Researcher: The target is a BrnT family toxin from Pseudomonadota: MEFEWDENKRLKTLRERKIDFVDMIDLWDDPRRQEVRDLRNNYGEPRFQTIGQSKFNIYFVVYTERVYEDGAEVIRIISARRANKKEREMYENRTFSARIVS

The starting antibody Fv, with heavy (HC) and light (LC) chains each numbered sequentially, is: VH: EVQLVESGPALVKPTQTLTLTCSFSGFDEDDFELQLSWIRQPPGKALEWLALIDDIIGDIYITYSSSLKTRLTISKDTSKSQVVLTMTNMDPVDTATYYCARALIDQEQGSVALGLWGRGTLVTVSS VL: QPVLTQPPSASGTPGQRVTISCSGSSSYIGSGTISWYQQVPGTAPKLLIYGNSNRLSGVPDRFSGSKSATSASLAISGLQSEDEADYYCAAYSSSGSDPTVFGGGTKLTVL

Here is the predicted structure of the unmutated complex.
Amino acid sequence: MEFEWDENKRLKTLRERKIDFVDMIDLWDDPRRQEVRDLRNNYGEPRFQTIGQSKFNIYFVVYTERVYEDGAEVIRIISARRANKKEREMYENRTFSARIVS
Amino acid sequence: EVQLVESGPALVKPTQTLTLTCSFSGFDEDDFELQLSWIRQPPGKALEWLALIDDIIGDIYITYSSSLKTRLTISKDTSKSQVVLTMTNMDPVDTATYYCARALIDQEQGSVALGLWGRGTLVTVSS
Amino acid sequence: QPVLTQPPSASGTPGQRVTISCSGSSSYIGSGTISWYQQVPGTAPKLLIYGNSNRLSGVPDRFSGSKSATSASLAISGLQSEDEADYYCAAYSSSGSDPTVFGGGTKLTVL
């Protein structure tokens, strides 16, 4: 599985939030990772929200999936933050896909 | 508790630009998701959606009413906890109560509704 | 003109069941999701139903929503005098030229 991102966005997120997109790759090795497709807007490509673990923290990551002409599937990380209290509870209870943003 | 309050001029002259502010409060600092819409309602008439701004971790998505898009601009001022709508070239037919509303989004169903409304602000465009 | 069509008025007596229809294209109603709003004159609208049939917390269970491919309905059972208000449907579709569109509204009178 291959990953990509906007390098300027990675550096900004690292500077401002102390979160490196490189470390967010760990979420895809988390057997408890949960995801939901984000249908709220027409982004022009599939967009997803995922929650999972890297080291000892739970993260919320926005990503898209791209399929290139050679058939390569690549995960593009768009943004990342630490999960808030409600999201950590959803991670533990396996209820992230039933999330209501209100 | 999340709250929304609209503010702006009560009276505008024809051709002027209207600037409306939606001030929001009661958000958790860790909540990085806000979709806000502007809706108007002329006196005695139906609701009309104008624009939305959706902010997920600083990723901004904006859409305007297709019939009004050349007159509308929406932006978010995070430092002031405000969303600002401008509408150019005001006309007496634009007299309406203007509302801001926060979306309620059901991720499992993929649905979006207007879950929390401000009280609205009446804008009268002089004849 | 509203993209969604509602009857301009509806009426019933206390205790009756009334339905308010909302019709439109399959792209908004069929592919999208419907929400319903109550507006007491002089106040802001408030959400009753989202996602076609989900009641917002605090909304009485006598309010219910349903949807088919080109039509949606709000049903109010056990009609009460405080239900006298304007009711709006809205459709949400991220693929629509406007993601949210409203119906023209229905004035409900309780006799």

Modeller: All structures and binding outcomes here are computer predictions, not measurements.

Researcher: What happens in the first trial, HC E108T?

Modeller: It is predicted to be neutral. In CDR-H3, HC E108 makes a backbone hydrogen bond with target S97. Threonine gives that up and rests against target V36, while HC Q107 trades its contact with target R99 for target D38. The starting design remains the current lead.

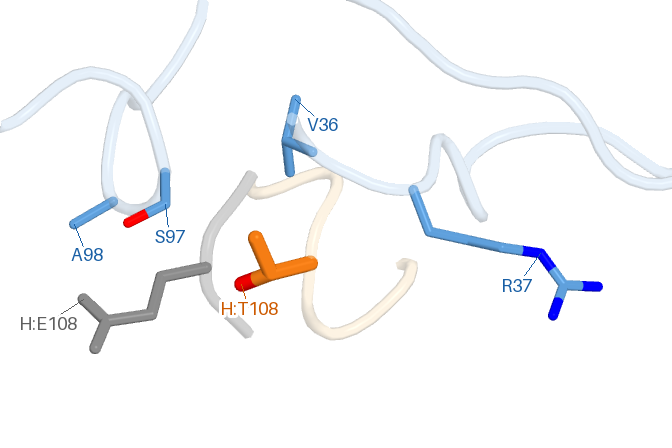
HC E108T near target V36 and S97, with the old side chain gray, the new one orange and target residues blue. Dashes in these pictures mark polar contacts in a single prediction; the description keeps to bonds found in a majority of the models.

Researcher: And HC D54P, in CDR-H2?

Modeller: Predicted binding is far weaker. The aspartate forms a salt bridge with target R40 and a hydrogen bond with target N41. Proline's side chain can supply neither and may distort the loop, but the variant cannot be placed reliably on the target, so its contacts are unknown.

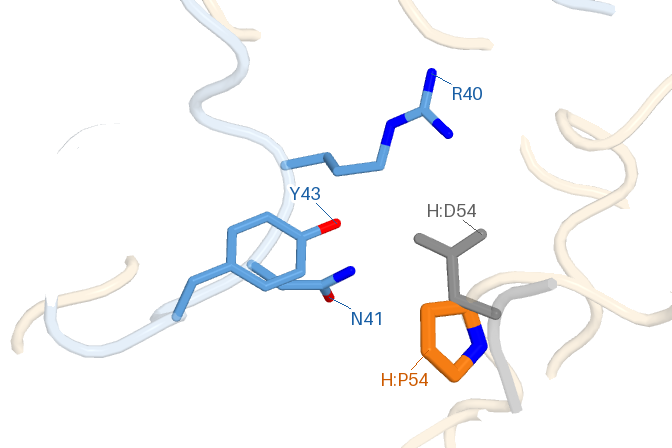
HC D54P laid onto the earlier design's pose, beside target R40, N41 and Y43.

Researcher: How does HC E108L fare?

Modeller: It is predicted to be tolerated, without gain, and is not kept. Leucine loses the backbone bond and only grazes target S97 and A98. Together with threonine, it suggests that this side chain matters little.

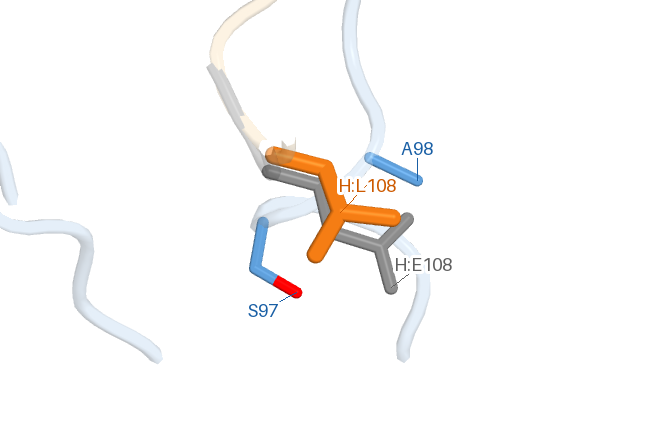
HC E108L beside target S97 and A98.

Researcher: What about its neighbour, with HC Q107W?

Modeller: That scores below the current lead. Glutamine lies against target V36 and R99 and hydrogen-bonds to target Q49. Tryptophan loses the Q49 bond but spreads across target D38, R40 and Q49 as well. Elsewhere, the salt bridge from HC D59 to target R47 disappears, so the bulky ring may shift the binder's seating.

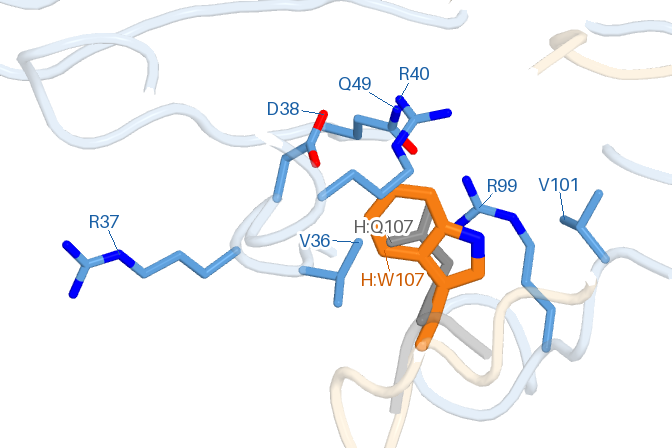
HC Q107W among target V36, D38, R40, Q49 and R99.

Researcher: What does HC I57R do in CDR-H2?

Modeller: It is predicted to be severely damaging. Isoleucine nestles against target F60, S79, A80 and R81. Arginine gains hydrogen bonds and a salt bridge to target E87, but leaves S79 and A80 and brings positive charge near R81. HC D59 also loses target R47. Poorer fit and repulsion probably outweigh the gains.

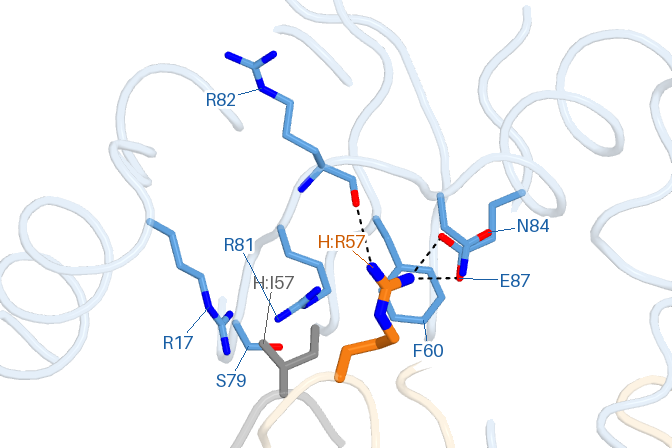
HC I57R with target R17, F60, R81, R82 and E87.

Researcher: And HC D54E, which preserves the charge?

Modeller: The modelled interaction gets weaker. Glutamate still pairs with target R40 but drops the hydrogen bond to target N41. Nearby, HC I56, I57 and D59 lose contact with target R40, A80 and R47, respectively. The site seems to need aspartate's short reach as well as its charge.

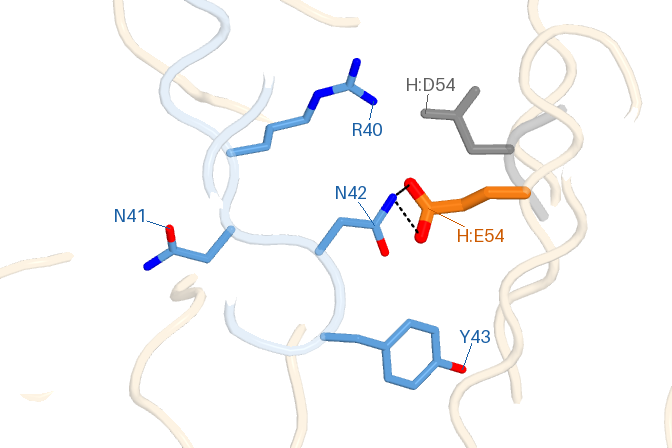
HC D54E beside target R40, N41, N42 and Y43.

Researcher: What comes of HC G58D?

Modeller: It is predicted to be beneficial, and this design becomes the current lead. Glycine has no steady contact at this CDR-H2 position. Aspartate makes a salt bridge with target R17 and a backbone hydrogen bond to target K9. These links to helical residues apparently outweigh the nearby negative charge of target E16.

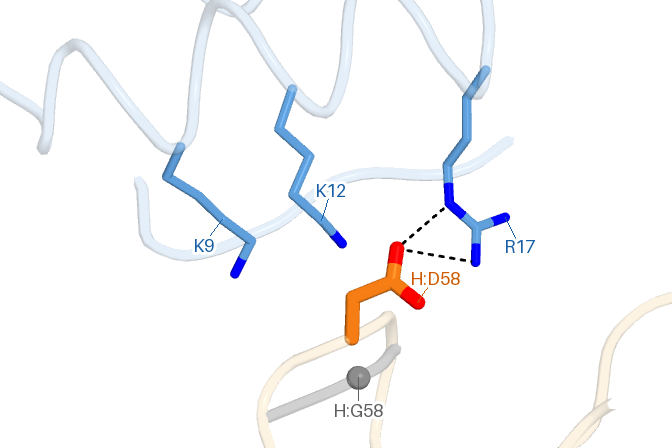
HC G58D near target K9, K12 and R17.

Researcher: How does HC I57R behave on that background?

Modeller: It scores far below the current lead. Arginine again reaches target E87 and abandons target S79 and A80, and now its charge sits near both target R81 and R99. The repeat suggests a mismatch with the site itself.

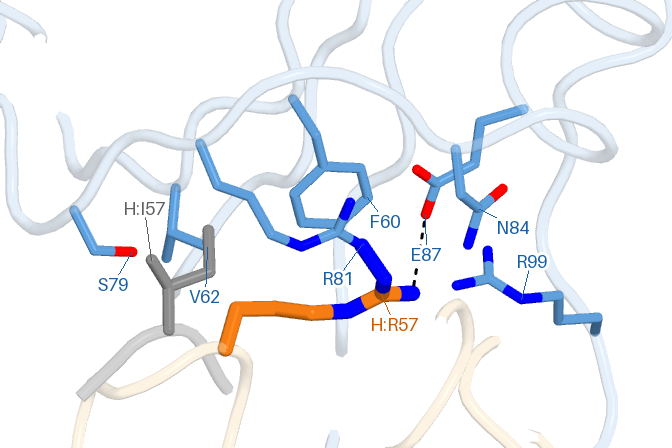
HC I57R among target F60, R81, E87 and R99.

Researcher: And the opposite charge, HC I57E?

Modeller: That is predicted to be strongly deleterious. Glutamate pairs with target R17 and still touches target S79, but loses isoleucine's packing against target F60, A80 and R81. HC E33 also loses its salt bridge to target R99. Since both charges fare badly, nonpolar packing is probably what counts here.

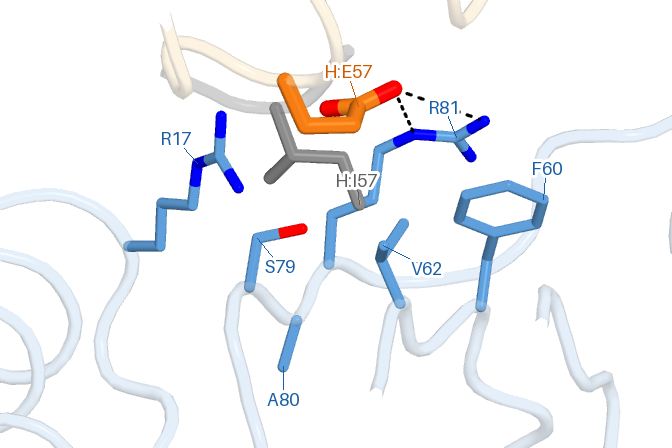
HC I57E with target R17, F60, S79, A80 and R81.

Researcher: What about HC E33Q, in CDR-H1?

Modeller: Predicted binding is weaker. Glutamate forms salt bridges with target R40 and R99 and touches target V101, whereas glutamine only hydrogen-bonds to R40. The shapes are similar, so the charge is likely what matters, despite its closeness to target E87.

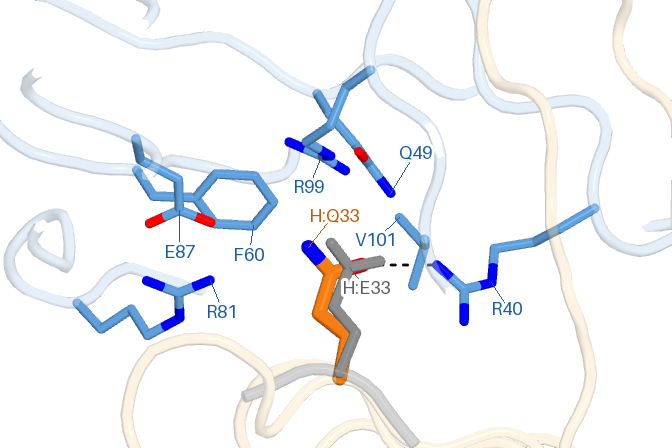
HC E33Q among target R40, E87, R99 and V101.

Researcher: How does HC I56G turn out?

Modeller: The modelled interaction gets much weaker. In the current lead, this isoleucine leans on target R40 and F60, while glycine holds no lasting contact. HC V112 also loses target R40. Removing the side chain may both leave a gap and loosen CDR-H2.

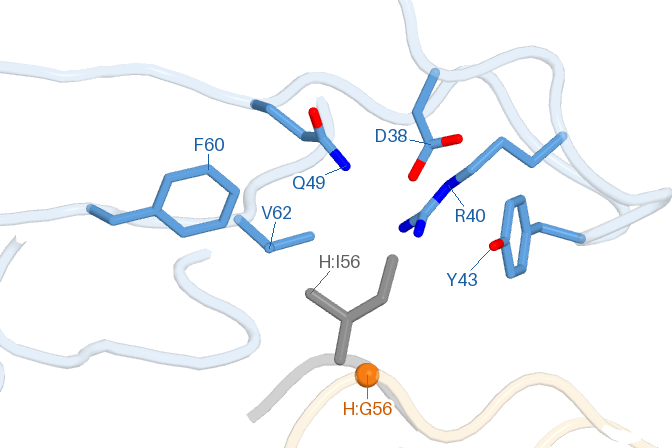
HC I56G near target R40, Y43 and F60.

Researcher: Returning to CDR-H3, what does HC L104E do?

Modeller: It is predicted to be damaging. Leucine lies against target I100 and S102, and glutamate retains only I100. HC E33 also loses its salt bridges to target R40 and R99, so a charge here may unsettle the arrangement around the target's C-terminal tail.

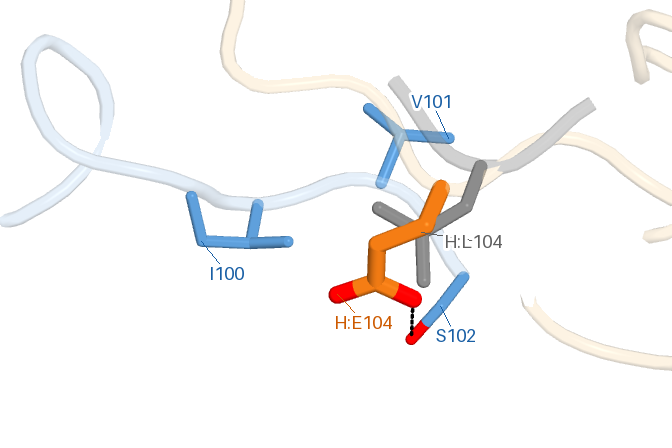
HC L104E beside target I100, V101 and S102.

Researcher: And HC Q107L?

Modeller: Predicted binding is stronger, so this substitution joins HC G58D in the current lead. Leucine gives up the hydrogen bond to target Q49, keeps the packing against target V36 and R99 and the backbone bond to R99, and adds contact with target D38. HC E33 now hydrogen-bonds to target Q49 and HC E29 to the backbone of target K85, although HC D58 loses target K9. Given the tryptophan result, a medium-sized nonpolar group seems to fit best, though the changes elsewhere may contribute.

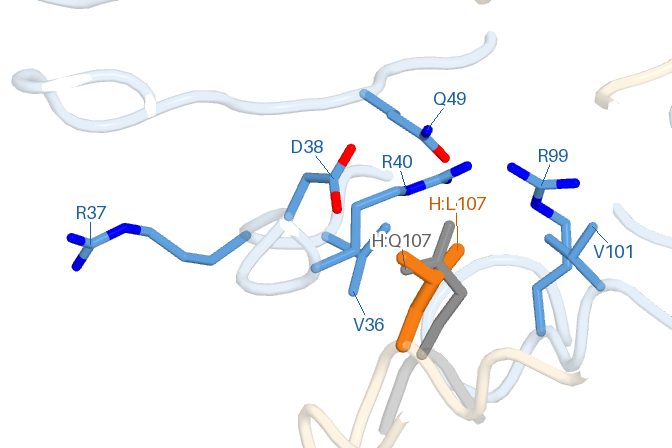
HC Q107L among target V36, D38, Q49 and R99.

Researcher: What happens with HC Q109R?

Modeller: It scores about level with the current lead and is not carried forward. Neither glutamine nor arginine engages the target consistently, which probably explains the indifference.

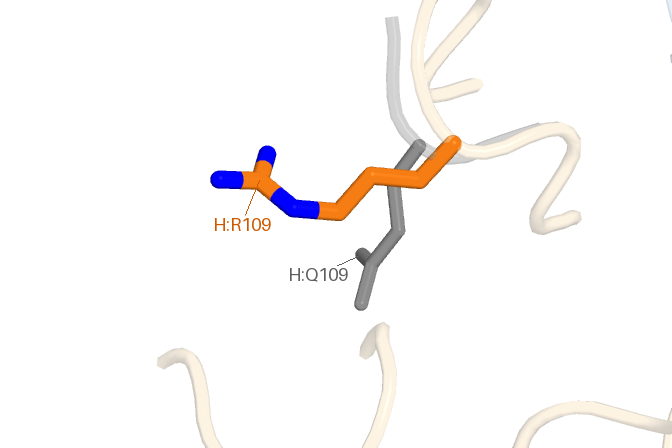
HC Q109R, with no target residue close enough to be drawn.

Researcher: And LC S95A, in CDR-L3?

Modeller: It is predicted to be neutral, so the current lead stands. Serine and alanine both just brush target N42, suggesting that the hydroxyl adds little.

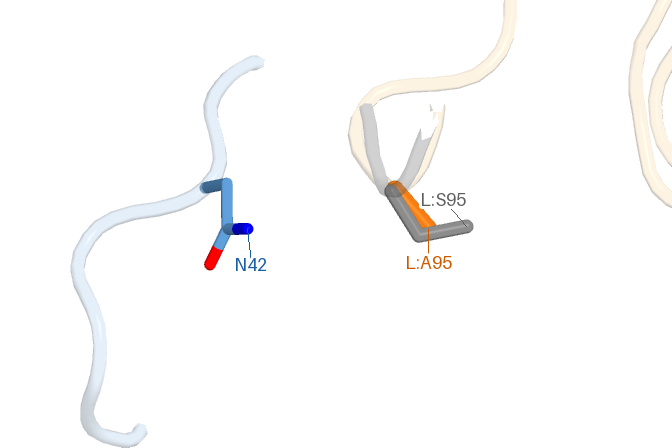
LC S95A beside target N42.

Researcher: How does HC I105V fare?

Modeller: It is predicted to be deleterious. Like isoleucine, valine touches target R40 and makes a backbone hydrogen bond with target V101, so the local contacts do not explain the result. Farther away, HC E29 loses target N84 and K85, and HC D31 loses its salt bridge to target R17, possibly through a small shift in the pose.

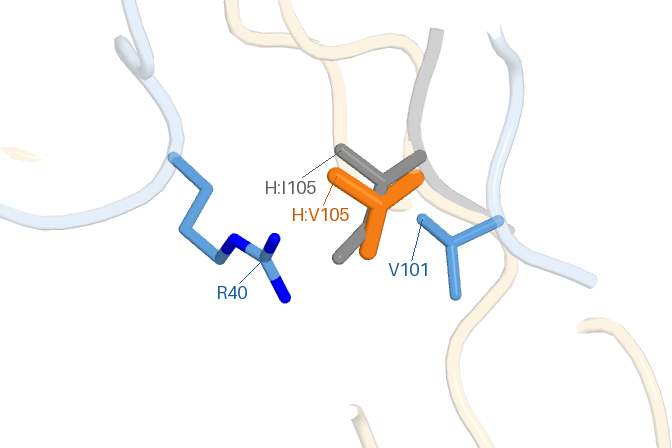
HC I105V with target R40 and V101.

Researcher: What about HC D58W?

Modeller: It scores below the current lead. Tryptophan lies across target K9, K12, T13, E16 and R17, but forfeits aspartate's salt bridge to R17. On this charged helical surface, charge pairing appears more useful than broad coverage.

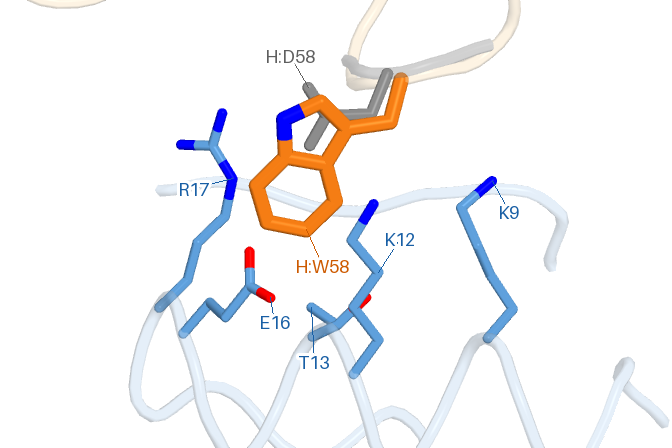
HC D58W against target K9, K12, T13, E16 and R17.

Researcher: Which design is best overall?

Modeller: The one carrying HC G58D and HC Q107L. Its predicted binding is far stronger than the starting design's, and its interface is modelled with confidence. Its sequence is: VH: EVQLVESGPALVKPTQTLTLTCSFSGFDEDDFELQLSWIRQPPGKALEWLALIDDIIDDIYITYSSSLKTRLTISKDTSKSQVVLTMTNMDPVDTATYYCARALIDLEQGSVALGLWGRGTLVTVSS VL: QPVLTQPPSASGTPGQRVTISCSGSSSYIGSGTISWYQQVPGTAPKLLIYGNSNRLSGVPDRFSGSKSATSASLAISGLQSEDEADYYCAAYSSSGSDPTVFGGGTKLTVL

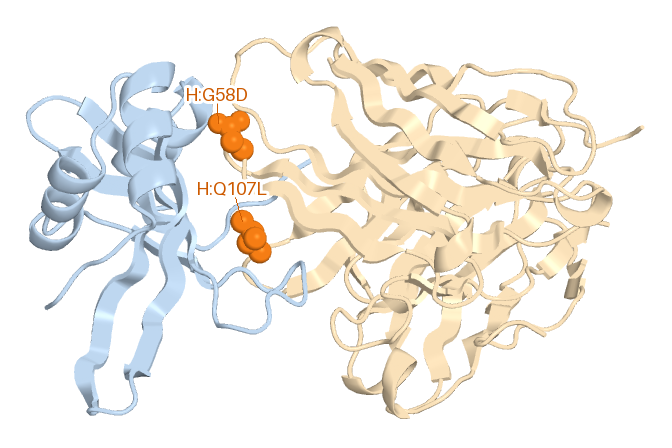
The whole final complex, with the target pale blue, the binder pale orange and the side chains of HC D58 and L107 as orange spheres.

Researcher: So what does this target want from a binder?

Modeller: The predictions favor acidic side chains placed precisely against the target's arginines: glutamate at HC 33 for target R40 and R99, aspartate at HC 54 for target R40 and N41, and aspartate at HC 58 for target R17.

Alongside them, they favor branched nonpolar side chains. Isoleucines at HC 56, 57 and 105 cover target R40 and the strand surface around target F60. Leucines at HC 104 and 107 meet the target's tail, with HC 107 also reaching target V36.

They disfavor charge at HC 57, an acid at HC 104, loss of charge at HC 33, proline or a longer acid at HC 54, smaller residues at HC 56 or 105, and tryptophan at HC 58 or 107. HC 108, HC 109 and LC 95 tolerate the substitutions tried but offer no predicted gain. Even on this arginine-rich surface, a new salt bridge appears worthwhile only where it leaves the nonpolar packing intact.